Engineer: The target is an arthropod NTF2-related export protein, possibly just one domain of it. Its site is a helical face bordered by strands and loops.

Target sequence: MALNPSYEAIGKGFVQQYYALFDDPAQRPNLINMYNTESSFMTFEGLQIQGAIKIMEKLTSLSFQKINRIITAIDSQPMFDGGVLINVLGRLQADEDPPHAFSQTFVLKPLGQSFFCQHDIFRLGIHDTI

Starting minibinder, 66 residues: PNDNPALELTDEEWVIVGRALFGFTEEEAEAVLEEALRRVPPELGLKAFIKVFFSLAMELAARKNQ

How do they meet?

Analyst: Every structure and binding effect here is computed, not measured. The binder's opening loop runs along target Lys12, Gln16, Ile71 and Ile74. Its first helix covers target Ala9, Ile10, Gly13 and Phe14, and its third reaches target Gln16, Gln17 and Leu21.

Engineer: With that as the working design, what do the binder substitutions Ala20→Val and Leu21→Val do?

Analyst: They bring a large predicted loss. Originally, binder Ala20 rests on target Ile10 and Phe115, and binder Leu21 on target Gly13 and Phe14. The new design cannot be placed reliably, perhaps because beta-branched valines suit this helix poorly.

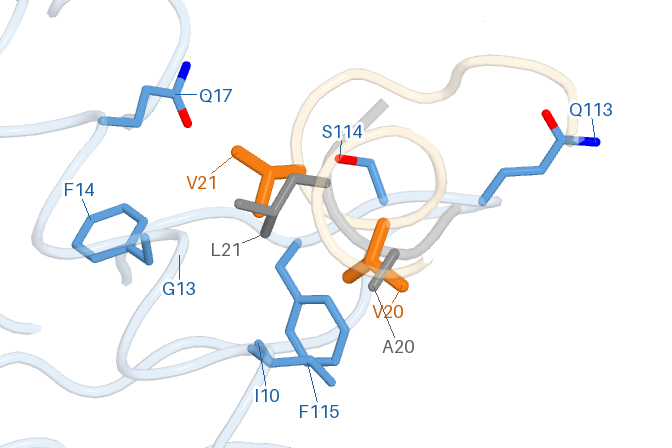
Ala20→Val and Leu21→Val, with old side chains gray, new ones orange, and target residues including Ile10, Gly13, Phe14 and Phe115 blue. Here and below, any dashes link polar atoms that lie close in one sampled model; the description keeps to bonds found in a majority of the models.

Engineer: What about Leu7→Phe with Glu13→Ser?

Analyst: The modelled interaction gets much weaker. Phenylalanine still meets target Ile71 and Ile74 but loses leucine's packing and backbone hydrogen bond with target Gln16. The short serine hardly reaches target Ala9, so either substitution could be responsible.

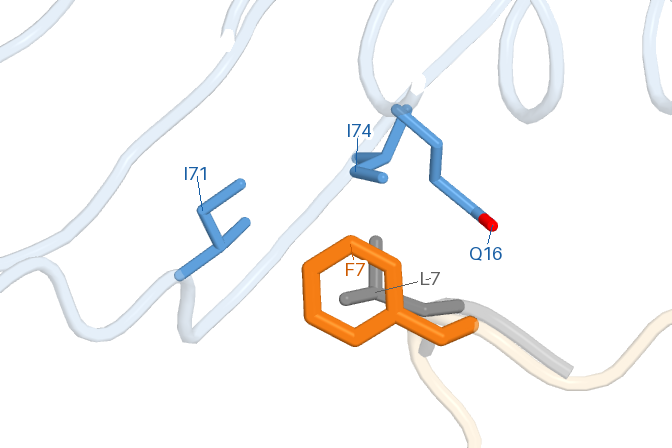
Leu7→Phe beside target Gln16, Ile71 and Ile74.

Engineer: And Glu8→Arg with Pro42→Glu?

Analyst: Predicted binding is about the same, so neither is kept. Binder position 8 retains its backbone hydrogen bond to target Lys12, which may explain why charge reversal is tolerated. Position 42 has no lasting target contact either way.

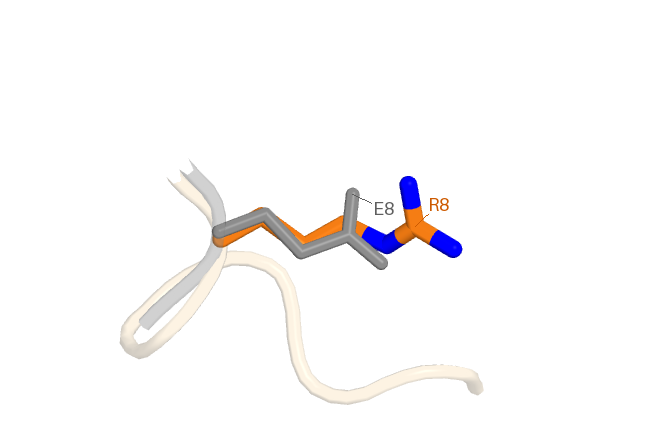
Glu8→Arg, with no target residue near enough to draw.

Engineer: How do Val17→Ser and Ala20→Leu fare?

Analyst: They are predicted to diminish binding greatly, leaving no dependable pose. Binder Val17 normally covers target Gly13, whose lack of a side chain allows close approach. Serine may cover it poorly, or leucine may crowd target Ile10.

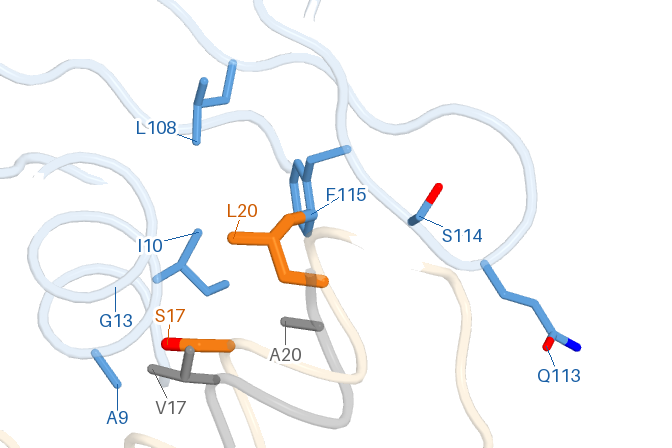
Val17→Ser and Ala20→Leu near target Ile10, Gly13 and Phe115.

Engineer: What happens with Asn4→Asp and Ile16→Leu?

Analyst: A large predicted loss follows. Leucine settles against target Ser6, but binder position 4 loses its hydrogen bond to the backbone of target Ile71, plausibly because aspartate lacks asparagine's donor group. Backbone bonds to target Lys12 and Ser114 also disappear.

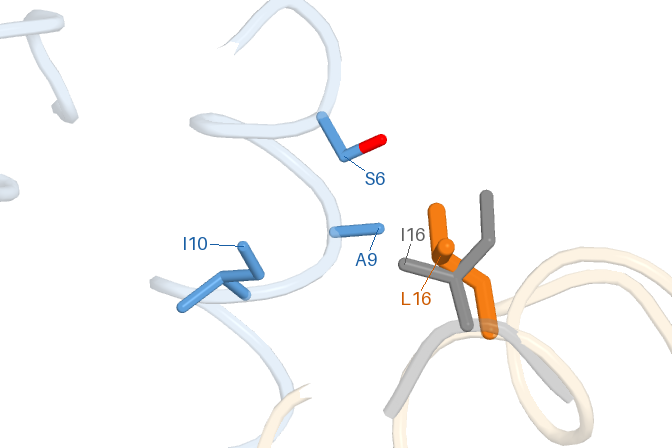
Ile16→Leu beside target Ser6, Ala9 and Ile10.

Engineer: And Pro1→Ser with Asn2→Pro?

Analyst: That pair is predicted to boost binding and enters the working design. Neither position holds onto the target before or after, and binder Trp14 loses its packing against target Gln16, so the contacts don't explain the gain.

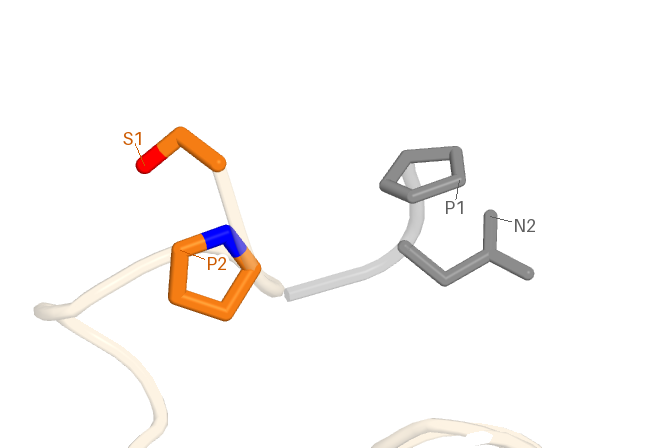
Pro1→Ser and Asn2→Pro, with the old binder overlaid on the new pose and no target residue close enough to show.

Engineer: What do Arg19→Lys and Ile50→Glu do?

Analyst: They make the modelled interaction far weaker. Binder position 19 still only grazes target Gln113, and position 50 still meets target Gln16. A likely cost is partly burying a charge where a hydrocarbon side chain sat.

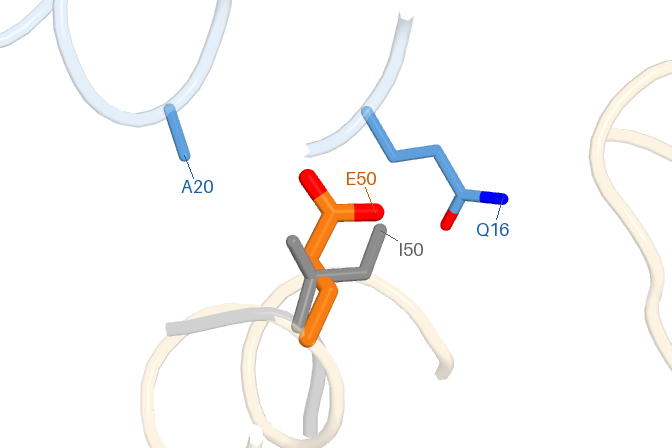
Ile50→Glu beside target Gln16 and Ala20.

Engineer: How about Arg19→Ala with Leu46→Phe?

Analyst: Predicted binding holds level, and the working design stays. Both positions remain marginal to the interface. Elsewhere, binder Glu13 gains a salt bridge to target Lys12 while binder Leu7 loses its backbone bond to target Gln16, among shifts that may cancel.

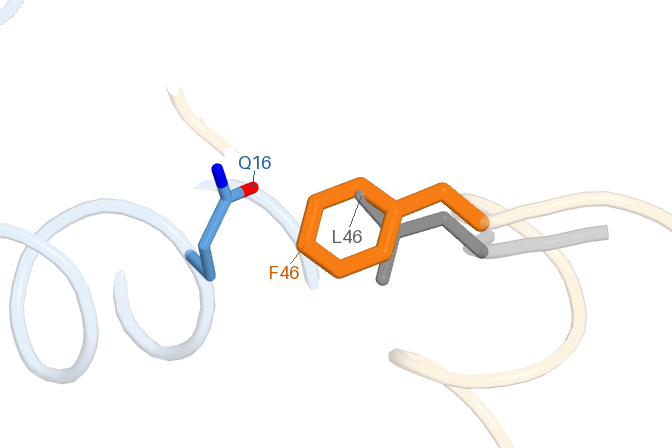
Leu46→Phe near target Gln16.

Engineer: And Leu9→Phe with Ile16→Met?

Analyst: The predicted loss is large. Methionine preserves isoleucine's contact with target Ala9, but phenylalanine trades that residue for target Gln16, and binder Glu8 loses its backbone bond to target Lys12. The bulkier ring may displace the loop.

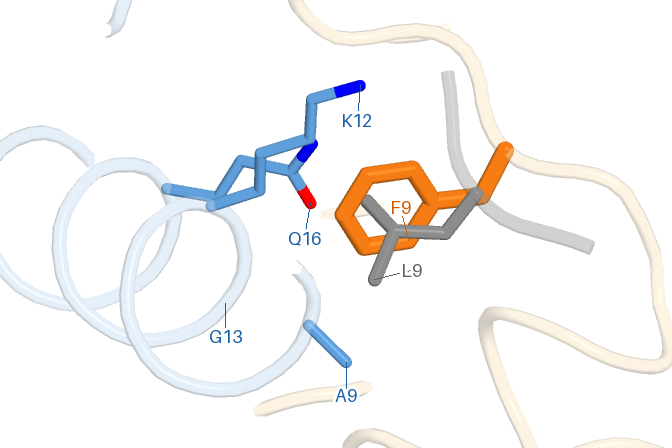
Leu9→Phe among target Ala9, Lys12, Gly13 and Gln16.

Engineer: What comes of Glu13→Met and Leu21→Met?

Analyst: They are predicted to diminish binding sharply. Binder Met13 spreads from target Ala9 onto target Glu8 and Lys12, while binder Met21 keeps leucine's packing and adds a backbone bond to target Ser114. These contacts offer no clear explanation.

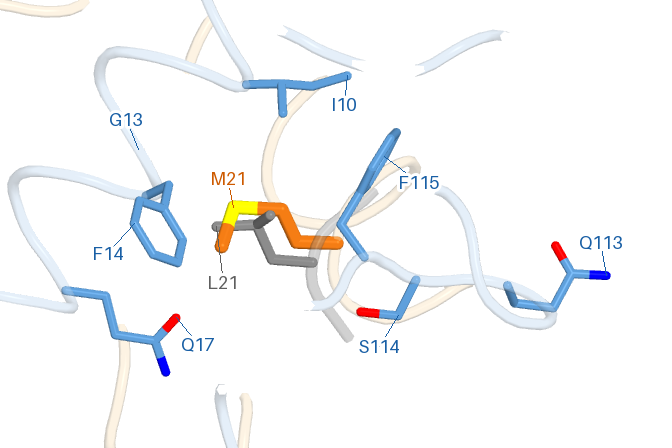
Leu21→Met near target Gly13, Phe14 and Ser114.

Engineer: What about Phe22→Leu with Phe54→Trp?

Analyst: No appreciable change is predicted, and neither is carried forward. Tryptophan stays against target Gln16 and Gln17, adds a hydrogen bond to the former and reaches target Gly13, suggesting room for a larger ring. Binder position 22 remains peripheral.

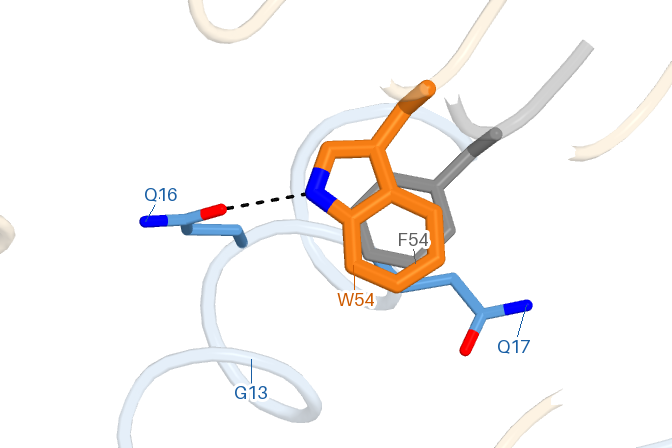
Phe54→Trp beside target Gly13, Gln16 and Gln17.

Engineer: And Val17→Phe with Ala20→Leu?

Analyst: The modelled interaction becomes much weaker, with no trustworthy placement. The small originals fit against target Gly13 and Ile10, where extra bulk probably holds the helices apart. Both designs containing Ala20→Leu lose their pose, though neither isolates it.

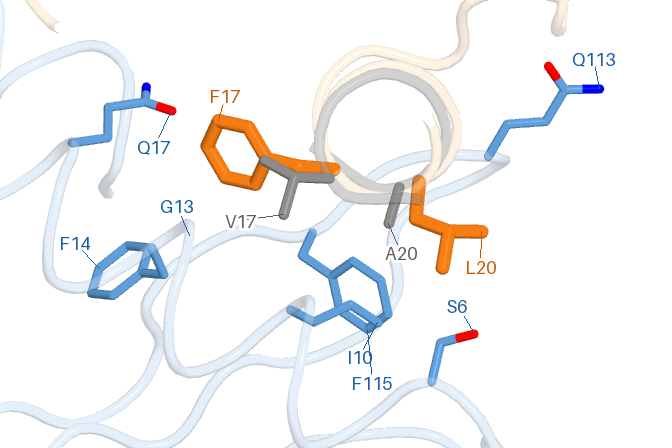
Val17→Phe and Ala20→Leu near target Ile10, Gly13, Phe14 and Phe115.

Engineer: How do Asn4→Asp and Glu13→Gln fare?

Analyst: They give a predicted loss. Glutamine maintains the contact with target Ala9, while aspartate again forfeits the bond to the backbone of target Ile71. That suggests asparagine suits this spot better than an acid does.

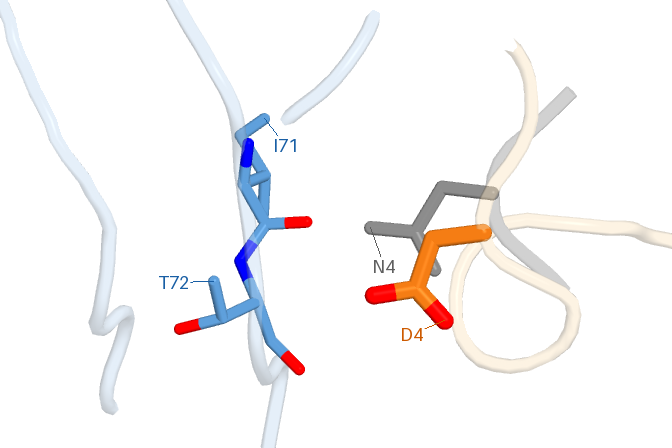
Asn4→Asp beside target Ile71 and Thr72.

Engineer: What happens with Glu8→Phe and Leu9→Arg?

Analyst: A large loss is predicted, and the pose becomes uncertain. Binder Glu8 and Leu9 normally hold the loop against target Lys12 through a backbone bond and packing, respectively. Arginine might repel that lysine, but phenylalanine could contribute too.

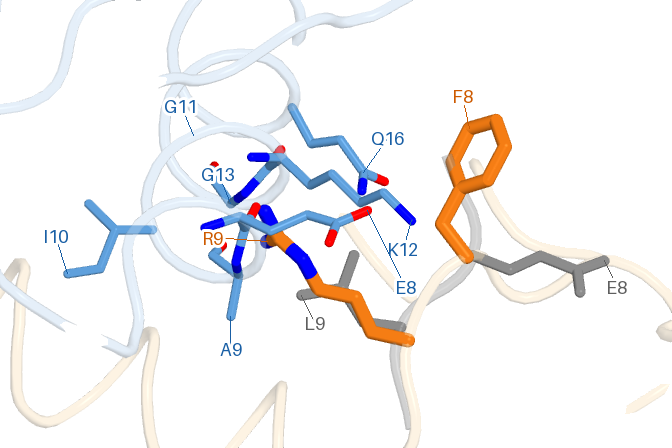
Glu8→Phe and Leu9→Arg overlaid on the earlier design's pose, near target Ala9, Lys12 and Gln16.

Engineer: How about Trp14→Tyr with Leu37→Lys?

Analyst: The modelled interaction gets stronger, and both join the working design. Where tryptophan only brushes target Gln16, tyrosine lies against it and forms a hydrogen bond. The binder's loop also gains packing with target Val15, Gln16 and Ile71. Binder Lys37 makes no persistent contact, so tyrosine is the likelier cause, though it isn't isolated.

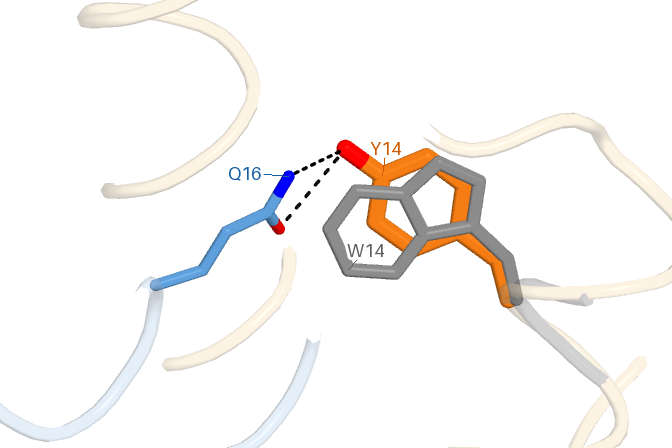
Trp14→Tyr beside target Gln16.

Engineer: And Pro5→Trp with Leu21→Tyr?

Analyst: These are predicted to diminish binding. Binder position 5 stays marginal. Tyrosine bonds to the backbone of target Ile10 but gives up target Gly13, while binder Phe54 and Met58 lose contacts. The longer side chain may lever the third helix away.

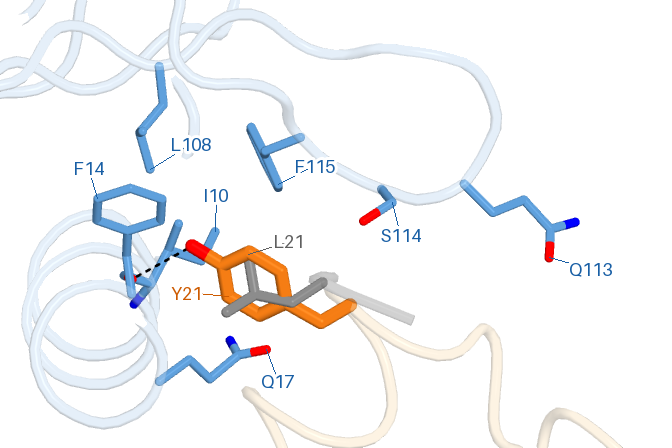
Leu21→Tyr among target Ile10, Phe14, Ser114 and Phe115.

Engineer: What do Tyr14→Phe and Met58→Leu do?

Analyst: They produce a large predicted loss. Without the hydroxyl, binder position 14 no longer bonds to or rests against target Gln16. The shorter leucine also loses methionine's packing with target Leu21 and Asn30. Both may matter.

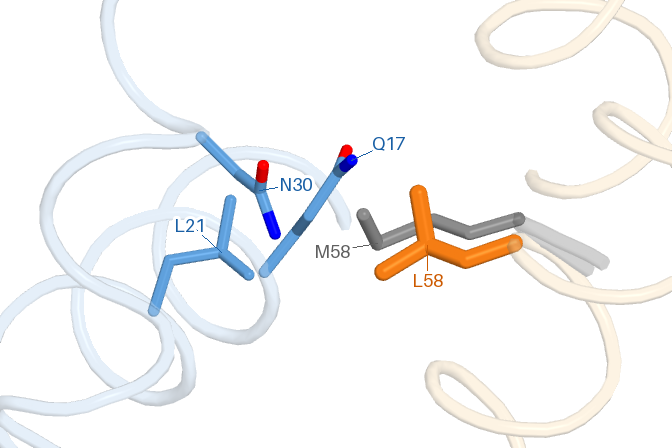
Met58→Leu near target Gln17, Leu21 and Asn30.

Engineer: And Glu13→Ile with Ile50→Pro?

Analyst: The modelled interaction gets far weaker, and no reliable pose emerges. The original residues meet target Ala9 and Gln16, respectively. Proline lacks a backbone hydrogen-bond donor and may disrupt the third helix, although isoleucine's share is unknown.

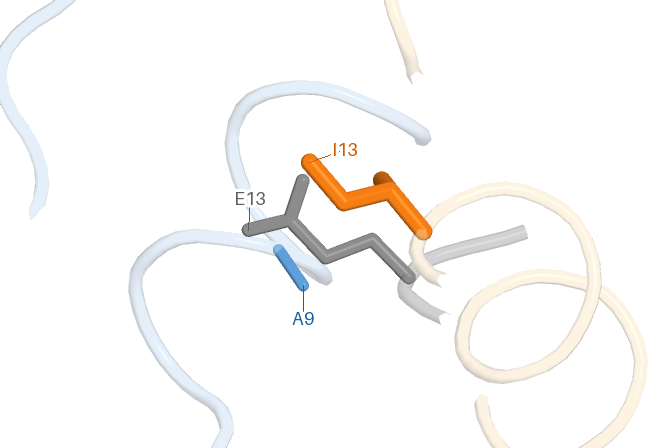
Glu13→Ile beside target Ala9.

Engineer: Which design is best overall?

Analyst: The one carrying Pro1→Ser, Asn2→Pro, Trp14→Tyr and Leu37→Lys. It shows a large predicted gain over the start, with a confidently modelled interface.

Final sequence: SPDNPALELTDEEYVIVGRALFGFTEEEAEAVLEEAKRRVPPELGLKAFIKVFFSLAMELAARKNQ

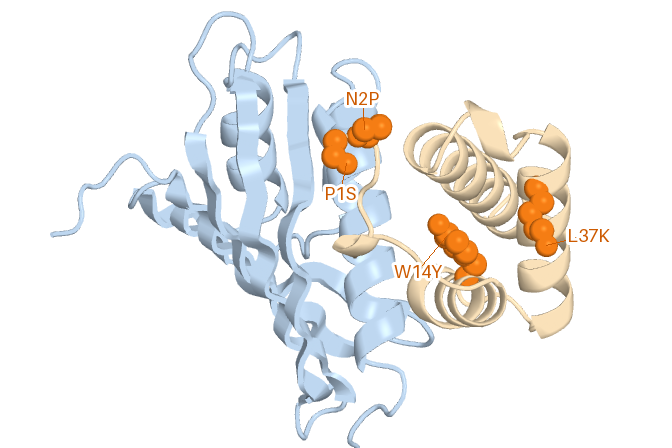
The whole final complex, with the target pale blue, the binder pale orange and side chains that differ from the start as orange spheres.

Engineer: So what does this target want from a binder?

Analyst: The predictions favor surrounding target Gln16 with hydrophobic binder residues Leu7, Leu9, Ile50 and Phe54, plus a hydrogen-bonding Tyr14. Position 54 also accepts tryptophan. Against target Ile10, Gly13 and Phe14, they favor a close nonpolar fit from binder Val17, Ala20 and Leu21.

Around that core, they favor binder Asn4 beside target Ile71, a backbone bond from binder position 8 to target Lys12, and the long binder Met58 reaching target Leu21 and Asn30. Binder Glu13 also looks worth keeping, since every design replacing it shows a predicted loss.

Because the substitutions come in pairs, these preferences are inferences. The predictions argue against aromatic bulk at binder positions 7, 9, 17 and 21, enlarging position 20, acids at 4 and 50, proline in the third helix, and removing the hydroxyl at 14.